# A minibinder against a cyclic nucleotide-binding domain-containing protein

The target, a cyclic nucleotide-binding domain-containing protein from Pseudomonadota: MTRLIINSFIYSAALLMIPLEKIIVLNKVPLFAMLKTEDLHMISTIATEEAYEGGHVLFYEGDIGDKLFIIVSGAVTILKNKDGVEVPLITLKENEILGELALFDAETRTATARCTGPCTFLVIERNDIEQLAHEYPAIAFGFIKALMSRMRGMINNKK

The starting minibinder, 64 residues long: MRELTEEEKRKIRQAARYLRELAKAMRETGGRYSQELINRKGDEAVEYMRKNNITVEDAAVVLQ

In silico complex, binder last:
Amino acid sequence: MTRLIINSFIYSAALLMIPLEKIIVLNKVPLFAMLKTEDLHMISTIATEEAYEGGHVLFYEGDIGDKLFIIVSGAVTILKNKDGVEVPLITLKENEILGELALFDAETRTATARCTGPCTFLVIERNDIEQLAHEYPAIAFGFIKALMSRMRGMINNKK
Amino acid sequence: MRELTEEEKRKIRQAARYLRELAKAMRETGGRYSQELINRKGDEAVEYMRKNNITVEDAAVVLQ
């Protein structure tokens, strides 16, 4: 995992996207559909960029989840370990998110997430969202409403 | 989504260009410009959008 993989990477990728570009990406994410432009801008100030080559593992099944990932470009395959074999469950694409439950009450990750090809993400750490929600309750209410809508969909689909 | 006027398109493109120049300057000076300045200029662009009823979707069409 050494310098051959990471030695040429820009790590301070925060300057790849300007604020307007980050806001545009965030606006396409259904979880944020109830947020106003000003709220999206606040999130953009705490979102960082990450980029990885294909095959990179964002997180393993069993890890503690403390980040939300928004796919800006590329695709991520979700895999579950079944009897020692990784079995693909679904592939997520641009404008989709993973790890969103980690924002509010992350249990361990229930699956592994792997980049299928080169990927670019916006990444939001839970503590950053918590800080903004503490100071700006409208952000927290927007997330609560979006998550409640998602939970209602899950209840309807689990029957 | 509505079609923006030519003036509105020009203002959005100007804001994006200016932000990109600030980001470039920050890299070239070893960070002499701060992320705070870039964020404040982002605030100005967002405020312009709000005052003119320009949605994020409208701006996205202009900047693609």

The site runs from the target loop carrying Ile18 and Pro19 onto two helical stretches, Leu20 to Asn27 and Thr37 to Thr45. Three binder helices meet it. All structures and effects here are computed predictions, with nothing measured in a laboratory.

Residues belong to the binder unless marked as the target's. Each variant is made from the baseline, the best design so far, and compared with it.

## Contacts along helices 1 and 2

Ala16 only grazes target Ile18 and Leu20. What happens with glutamate in its place?

Prediction: The variant scores far below the baseline and has no reliable bound pose. A longer, charged side chain probably suits these hydrophobic neighbours poorly.

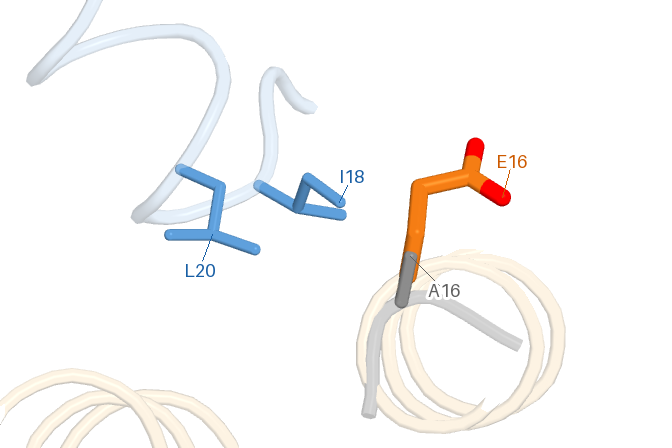
Glutamate (orange) in place of Ala16 (gray), with target Ile18 and Leu20 (blue). Only one of the repeated predictions is pictured each time, with dashes for its possible hydrogen bonds; the text follows the consensus of the predictions, so the two can differ.

Val46 rests against target Thr37, Glu38 and His41. How does methionine fare in its place?

Prediction: The change is predicted to be very harmful, leaving the binder's placement uncertain. The space may fit only a compact side chain.

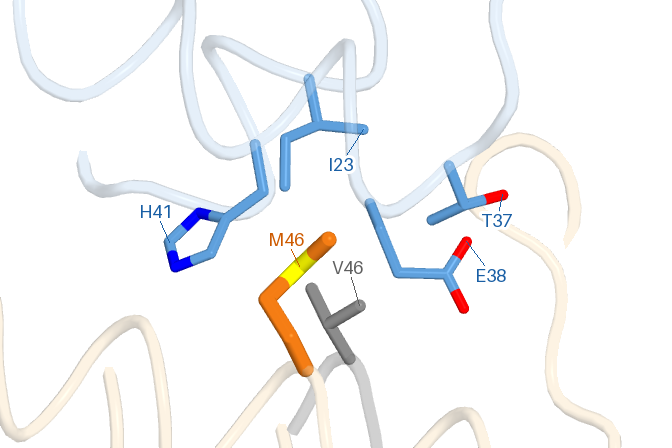
Methionine in place of Val46, overlaid on the baseline pose, with target Thr37, Glu38 and His41.

Arg27 has no lasting target contact, while Arg50 forms a salt bridge with target Glu38. What about valine in place of each?

Prediction: The modelled interaction gets stronger, and both changes enter the baseline. Val27 meets target Leu16 and Val50 lies against target Glu38, although Asn39 leaves target Thr45. Added nonpolar contact may help, but neither valine can be credited alone.

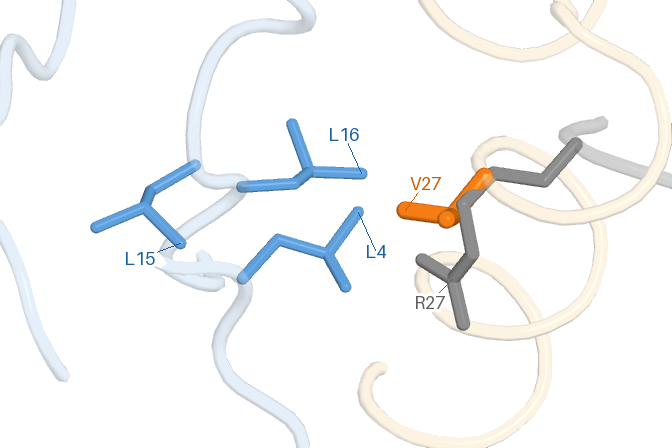
Valine in place of Arg27, with target Leu4, Leu15 and Leu16.

Met26 touches target Leu16, and Gly42 brushes target Pro19 and His41. What follows from lysine in place of Met26 and asparagine in place of Gly42?

Prediction: This pair scores below the baseline. Lys26 makes no lasting contact. Asn42 touches target Pro19 and hydrogen-bonds to target His41 and the target Leu20 backbone. However, Leu19 loses target Pro19, and both Leu19 and Ala45 lose target Leu20. The lost packing may outweigh the new bonds.

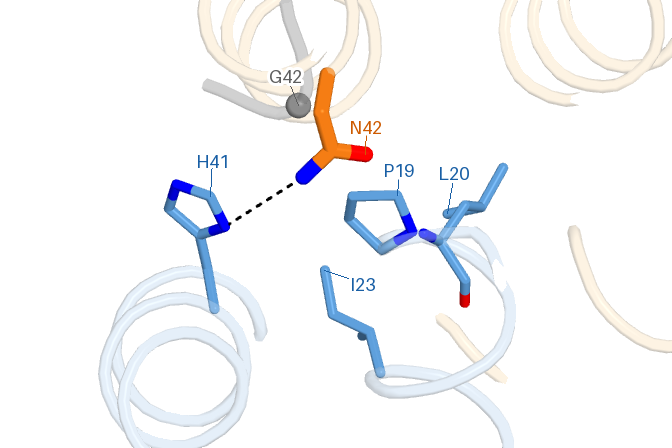
Asparagine in place of Gly42, with target Pro19, Leu20 and His41.

## Around target His41 and the target loop

Asp43 makes two hydrogen bonds with target His41, one involving backbone. What does leucine do in its place?

Prediction: The variant scores far above the baseline and replaces it. Leu43 keeps the backbone bond and packs against target His41. Covering the ring with a nonpolar group may cost less than partly burying a charge.

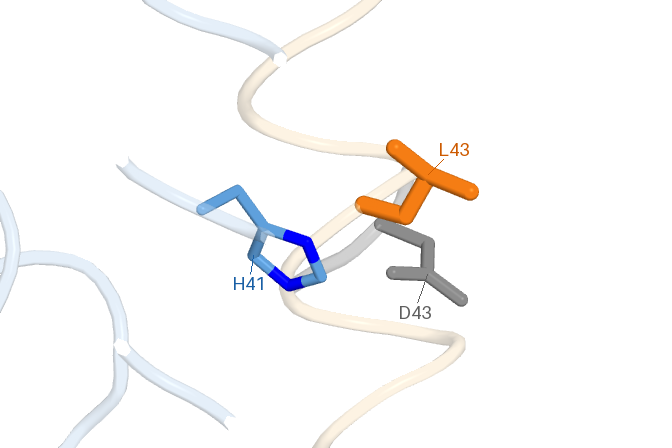
Leucine in place of Asp43, with target His41.

Arg20 hydrogen-bonds to the target Leu16 backbone, lies against target Ile18 and forms a salt bridge with target Glu21. Leu43 holds target His41. What about leucine in place of Arg20 with methionine in place of Leu43?

Prediction: The pair is predicted to be strongly deleterious, and no dependable pose emerges. Leucine cannot supply arginine's polar bonds, a plausible cause, though methionine may contribute.

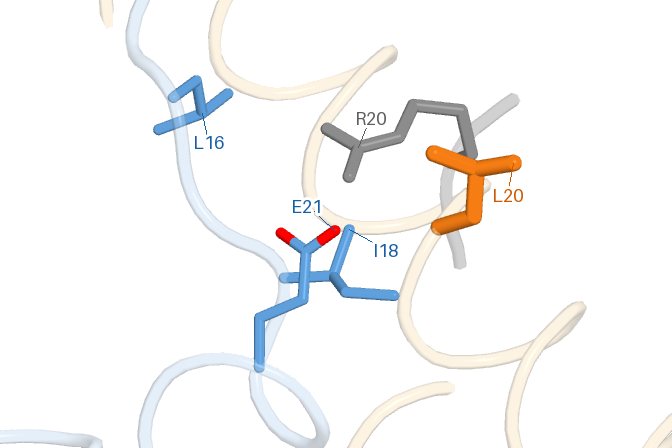
Leucine in place of Arg20, overlaid on the baseline pose, with target Leu16, Ile18 and Glu21.

Tyr18 makes no consistent contact with the target. What is the effect of glutamate in its place?

Prediction: The change is predicted to be neutral and is not kept. Glu18 has no consistent partner either, which probably explains the tolerance, even though Leu43 loses its backbone bond to target His41.

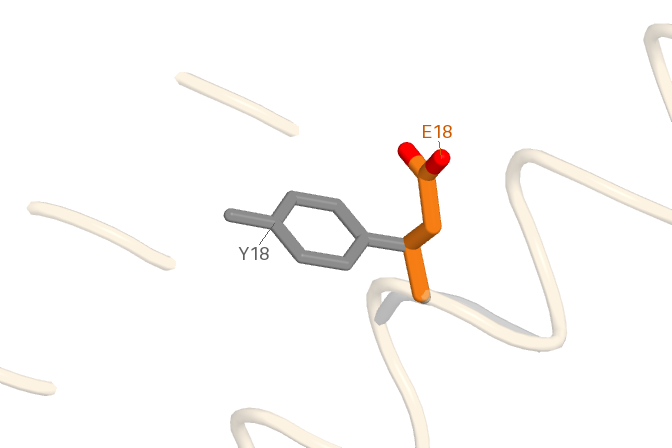
Glutamate in place of Tyr18, with the baseline binder overlaid on the variant's pose.

Asn39 has regained target Thr45 and makes a backbone hydrogen bond with target His41. How does tyrosine fare in its place?

Prediction: The modelled interaction gets much weaker. Tyr39 keeps both contacts and adds packing against target His41, but the binder shifts, perhaps to accommodate the ring.

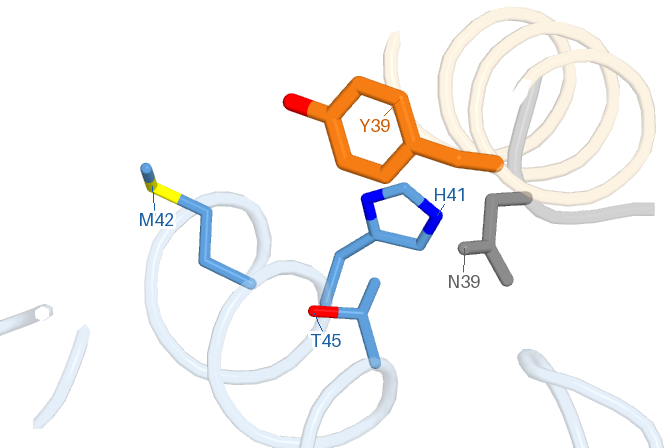
Tyrosine in place of Asn39, with target His41, Met42 and Thr45.

## Around target Leu16 and Ile24

Val27 contacts target Leu16, while Tyr33, in a loop, has no regular target partner. What happens with alanine in place of Val27 and valine in place of Tyr33?

Prediction: The variant scores about level with the baseline, which stays. Ala27 only skims target Leu16 and Val33 finds no partner, suggesting that close packing at position 27 is dispensable.

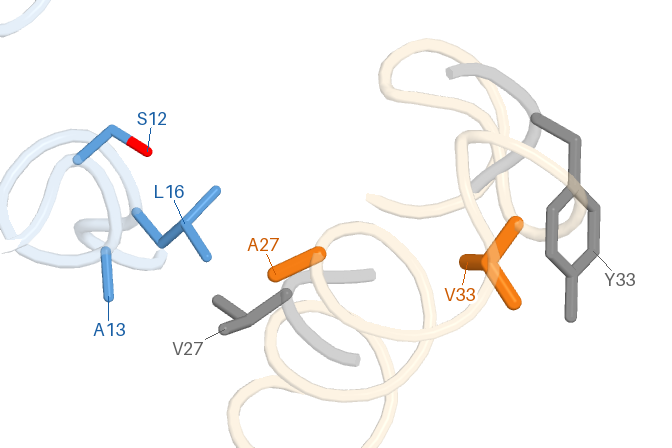
Alanine in place of Val27 and valine in place of Tyr33, with target Ser12, Ala13 and Leu16.

Met26 sits against target Leu16, and Asp58, on helix 3, has no lasting target contact. What about arginine in place of Met26 and glutamate in place of Asp58?

Prediction: Together they are predicted to be beneficial, and both are carried forward. Neither new residue holds the target consistently, and Leu43 loses its backbone bond to target His41. The contacts do not explain the gain.

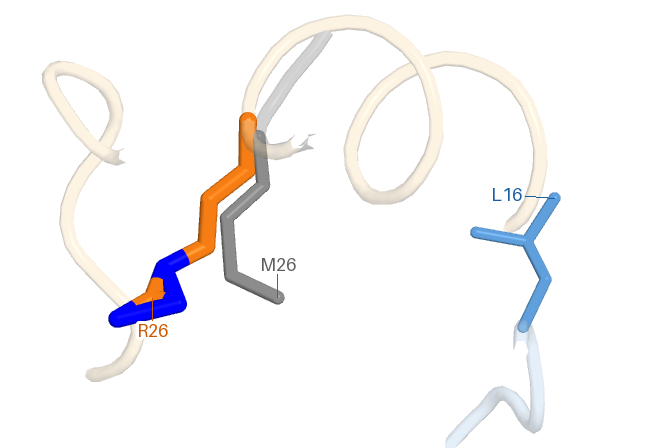
Arginine in place of Met26, with target Leu16.

Ala23, on helix 1, meets target Leu16, and Ala60, on helix 3, meets target Ile24. What does isoleucine in place of each do?

Prediction: The variant scores far below the baseline. Ile23 switches to target Ile18, while Ile60 stays on target Ile24. Leu43 recovers its backbone bond, but Leu19 loses target Leu20. Bulk at either position may disturb the fit.

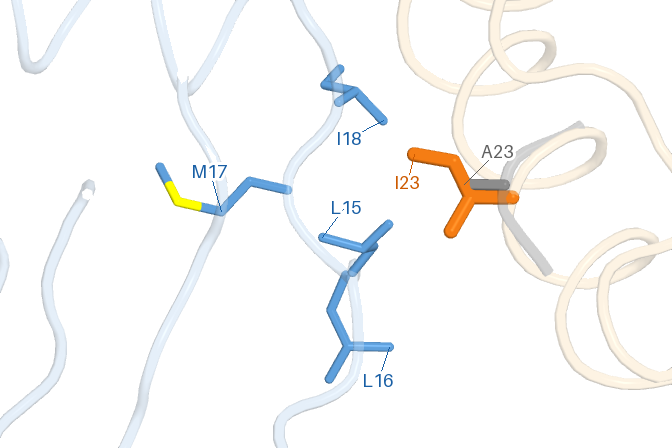
Isoleucine in place of Ala23, with target Leu16, Met17 and Ile18.

Val50 touches target Glu38, and Ala60 touches target Ile24. What follows from leucine in place of Val50 and lysine in place of Ala60?

Prediction: The pair is predicted to be very harmful, with no trustworthy pose. A charge facing hydrophobic target Ile24 is a likely problem, although the two effects cannot be separated.

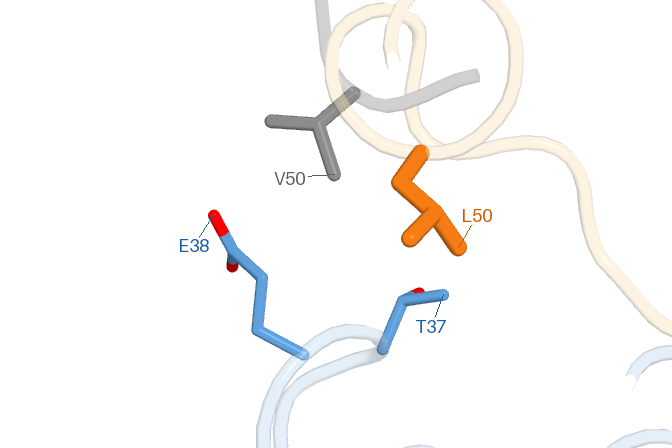
Leucine in place of Val50, overlaid on the baseline pose, with target Thr37 and Glu38.

## Around target Ile18, Pro19 and Leu20

Ala16 lightly touches target Ile18 and Leu20. How does glutamine fare in its place?

Prediction: The modelled interaction gets weaker. Gln16 packs against target Ile18 and hydrogen-bonds to target Glu21, but Leu63 loses target Leu20. Taken with the glutamate variant, this suggests that extra length is costly here and negative charge adds to the cost.

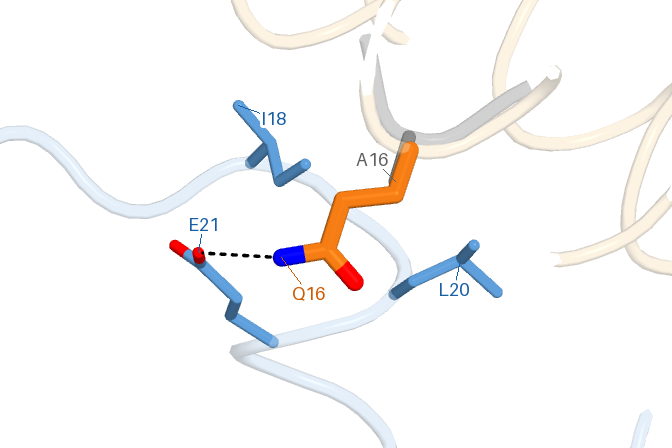
Glutamine in place of Ala16, with target Ile18, Leu20 and Glu21.

Ile12, on helix 1, just reaches target Leu20, and Gly42 brushes target Pro19 and His41. What about valine in place of Ile12 and asparagine in place of Gly42?

Prediction: The pair is predicted to be harmless but is not adopted. Val12 has no lasting contact. Asn42 makes the same hydrogen bonds as before and packs against target Pro19 and His41, while Leu19 loses target Pro19 and Asn39 its backbone bond. Gains and losses may cancel.

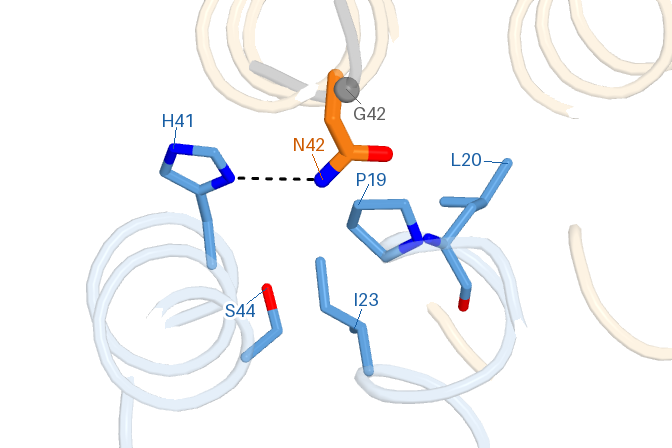
Asparagine in place of Gly42, with target Pro19, Leu20, His41 and Ser44.

Leu19, on helix 1, spans target Ile18, Pro19 and Leu20. What happens with tryptophan in its place?

Prediction: The change is predicted to be strongly deleterious. Trp19 keeps the first two contacts but loses target Leu20, as does Ala45, and Arg20 loses its bond to target Leu16. The large ring probably wedges the surfaces apart.

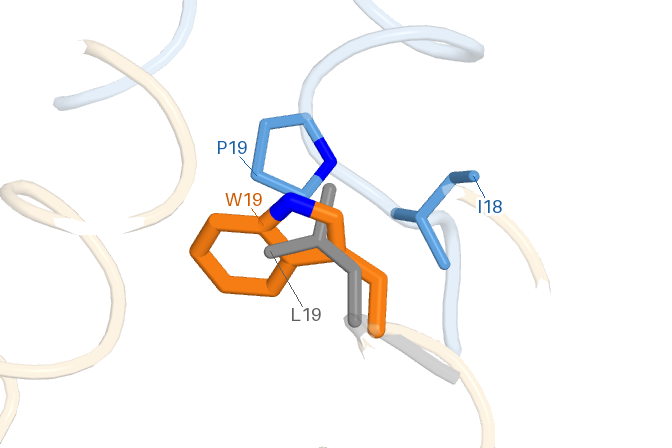
Tryptophan in place of Leu19, with the baseline binder overlaid on the variant's pose beside target Ile18 and Pro19.

Ala15, on helix 1, grazes target Leu20, while Val46 sits among target Thr37, Glu38 and His41. What about phenylalanine in place of Ala15 and lysine in place of Val46?

Prediction: The variant scores far below the baseline and cannot be placed reliably. Lysine, like methionine, may be too long for position 46, though phenylalanine could also crowd the interface.

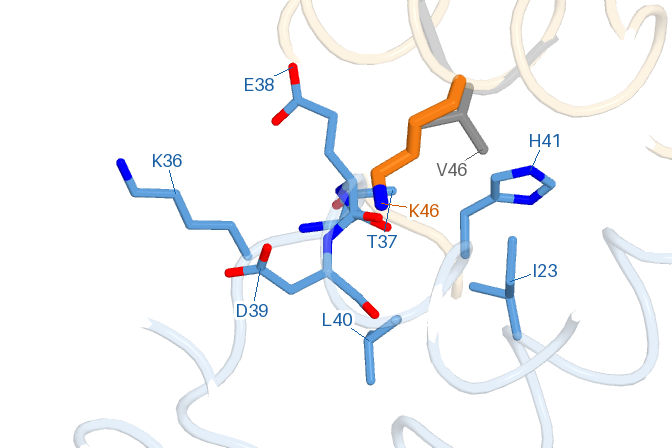
Lysine in place of Val46, overlaid on the baseline pose, with target Thr37, Glu38 and His41.

Ala23 contacts target Leu16, and Ile38, on helix 2, contacts target Pro19. How do phenylalanine in place of Ala23 and tryptophan in place of Ile38 fare?

Prediction: The modelled interaction gets far weaker. Both contacts persist, Trp38 adds target Ile18, and Met49 reaches target Leu20. Yet Leu19 and Ala45 lose target Leu20, and Arg20 loses its bond to target Leu16. Either ring may displace the surrounding packing.

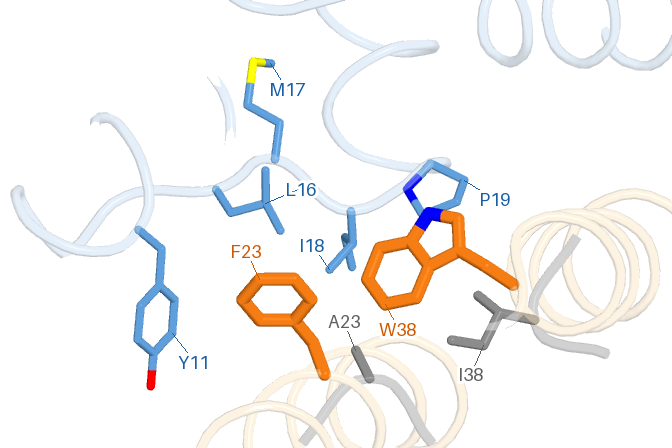
Tryptophan in place of Ile38 and phenylalanine in place of Ala23, with target Leu16, Ile18 and Pro19.

Leu63, on helix 3, rests on target Leu20. What does tryptophan do in its place?

Prediction: It is predicted to be very harmful. Trp63 reaches target Ile18, Leu20, Glu21 and Ile24, but Arg20 loses its bond to target Leu16. The broader contact may come at the expense of the neighbouring fit.

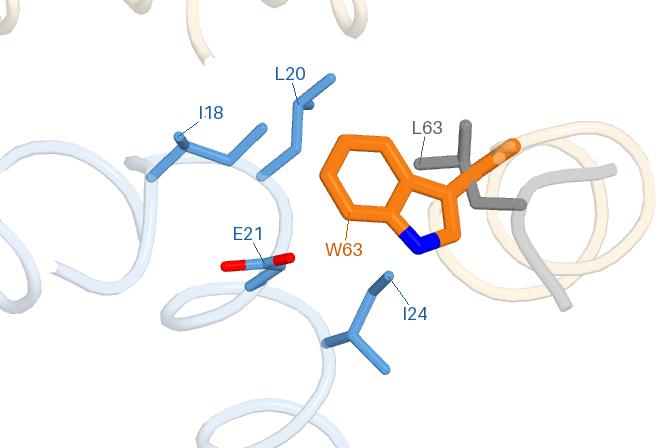
Tryptophan in place of Leu63, with target Ile18, Leu20, Glu21 and Ile24.

## The whole interface

The best design scores far above the start and has a confidently predicted interface. It carries arginine in place of Met26, valine in place of Arg27 and Arg50, leucine in place of Asp43 and glutamate in place of Asp58.

Its sequence: MRELTEEEKRKIRQAARYLRELAKARVETGGRYSQELINRKGLEAVEYMVKNNITVEEAAVVLQ

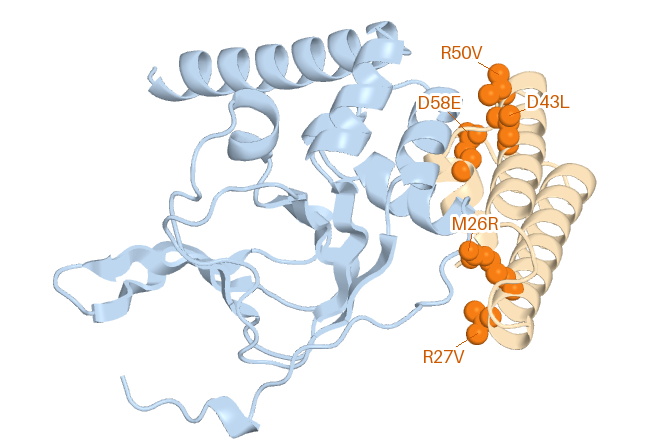
The final complex, target pale blue and binder pale orange, with side chains that differ from the start as orange spheres.

The predictions favor a close fit of small and medium nonpolar side chains. Leu19, Ala45 and Leu63 surround target Leu20, Ile38 covers target Pro19, and Val56 and Ala60 meet target Ile24. At target His41 they favor compact Val46 and nonpolar Leu43, the only gain traced to a single change. The favored design also keeps polar links from Arg20 to target Leu16 and Glu21, from Asn39 to target His41, and from Glu57 to target Asn27.

The predictions disfavor long polar side chains at position 16, long ones at 46, and large aromatic rings at 19, 39 and 63. Alanine looks safest at 15, 23 and 60, though that evidence comes from paired changes. Positions 18, 27 and 33 appear tolerant. Variants that loosen the existing packing around target Leu20 tend to score lower, even when they add contacts.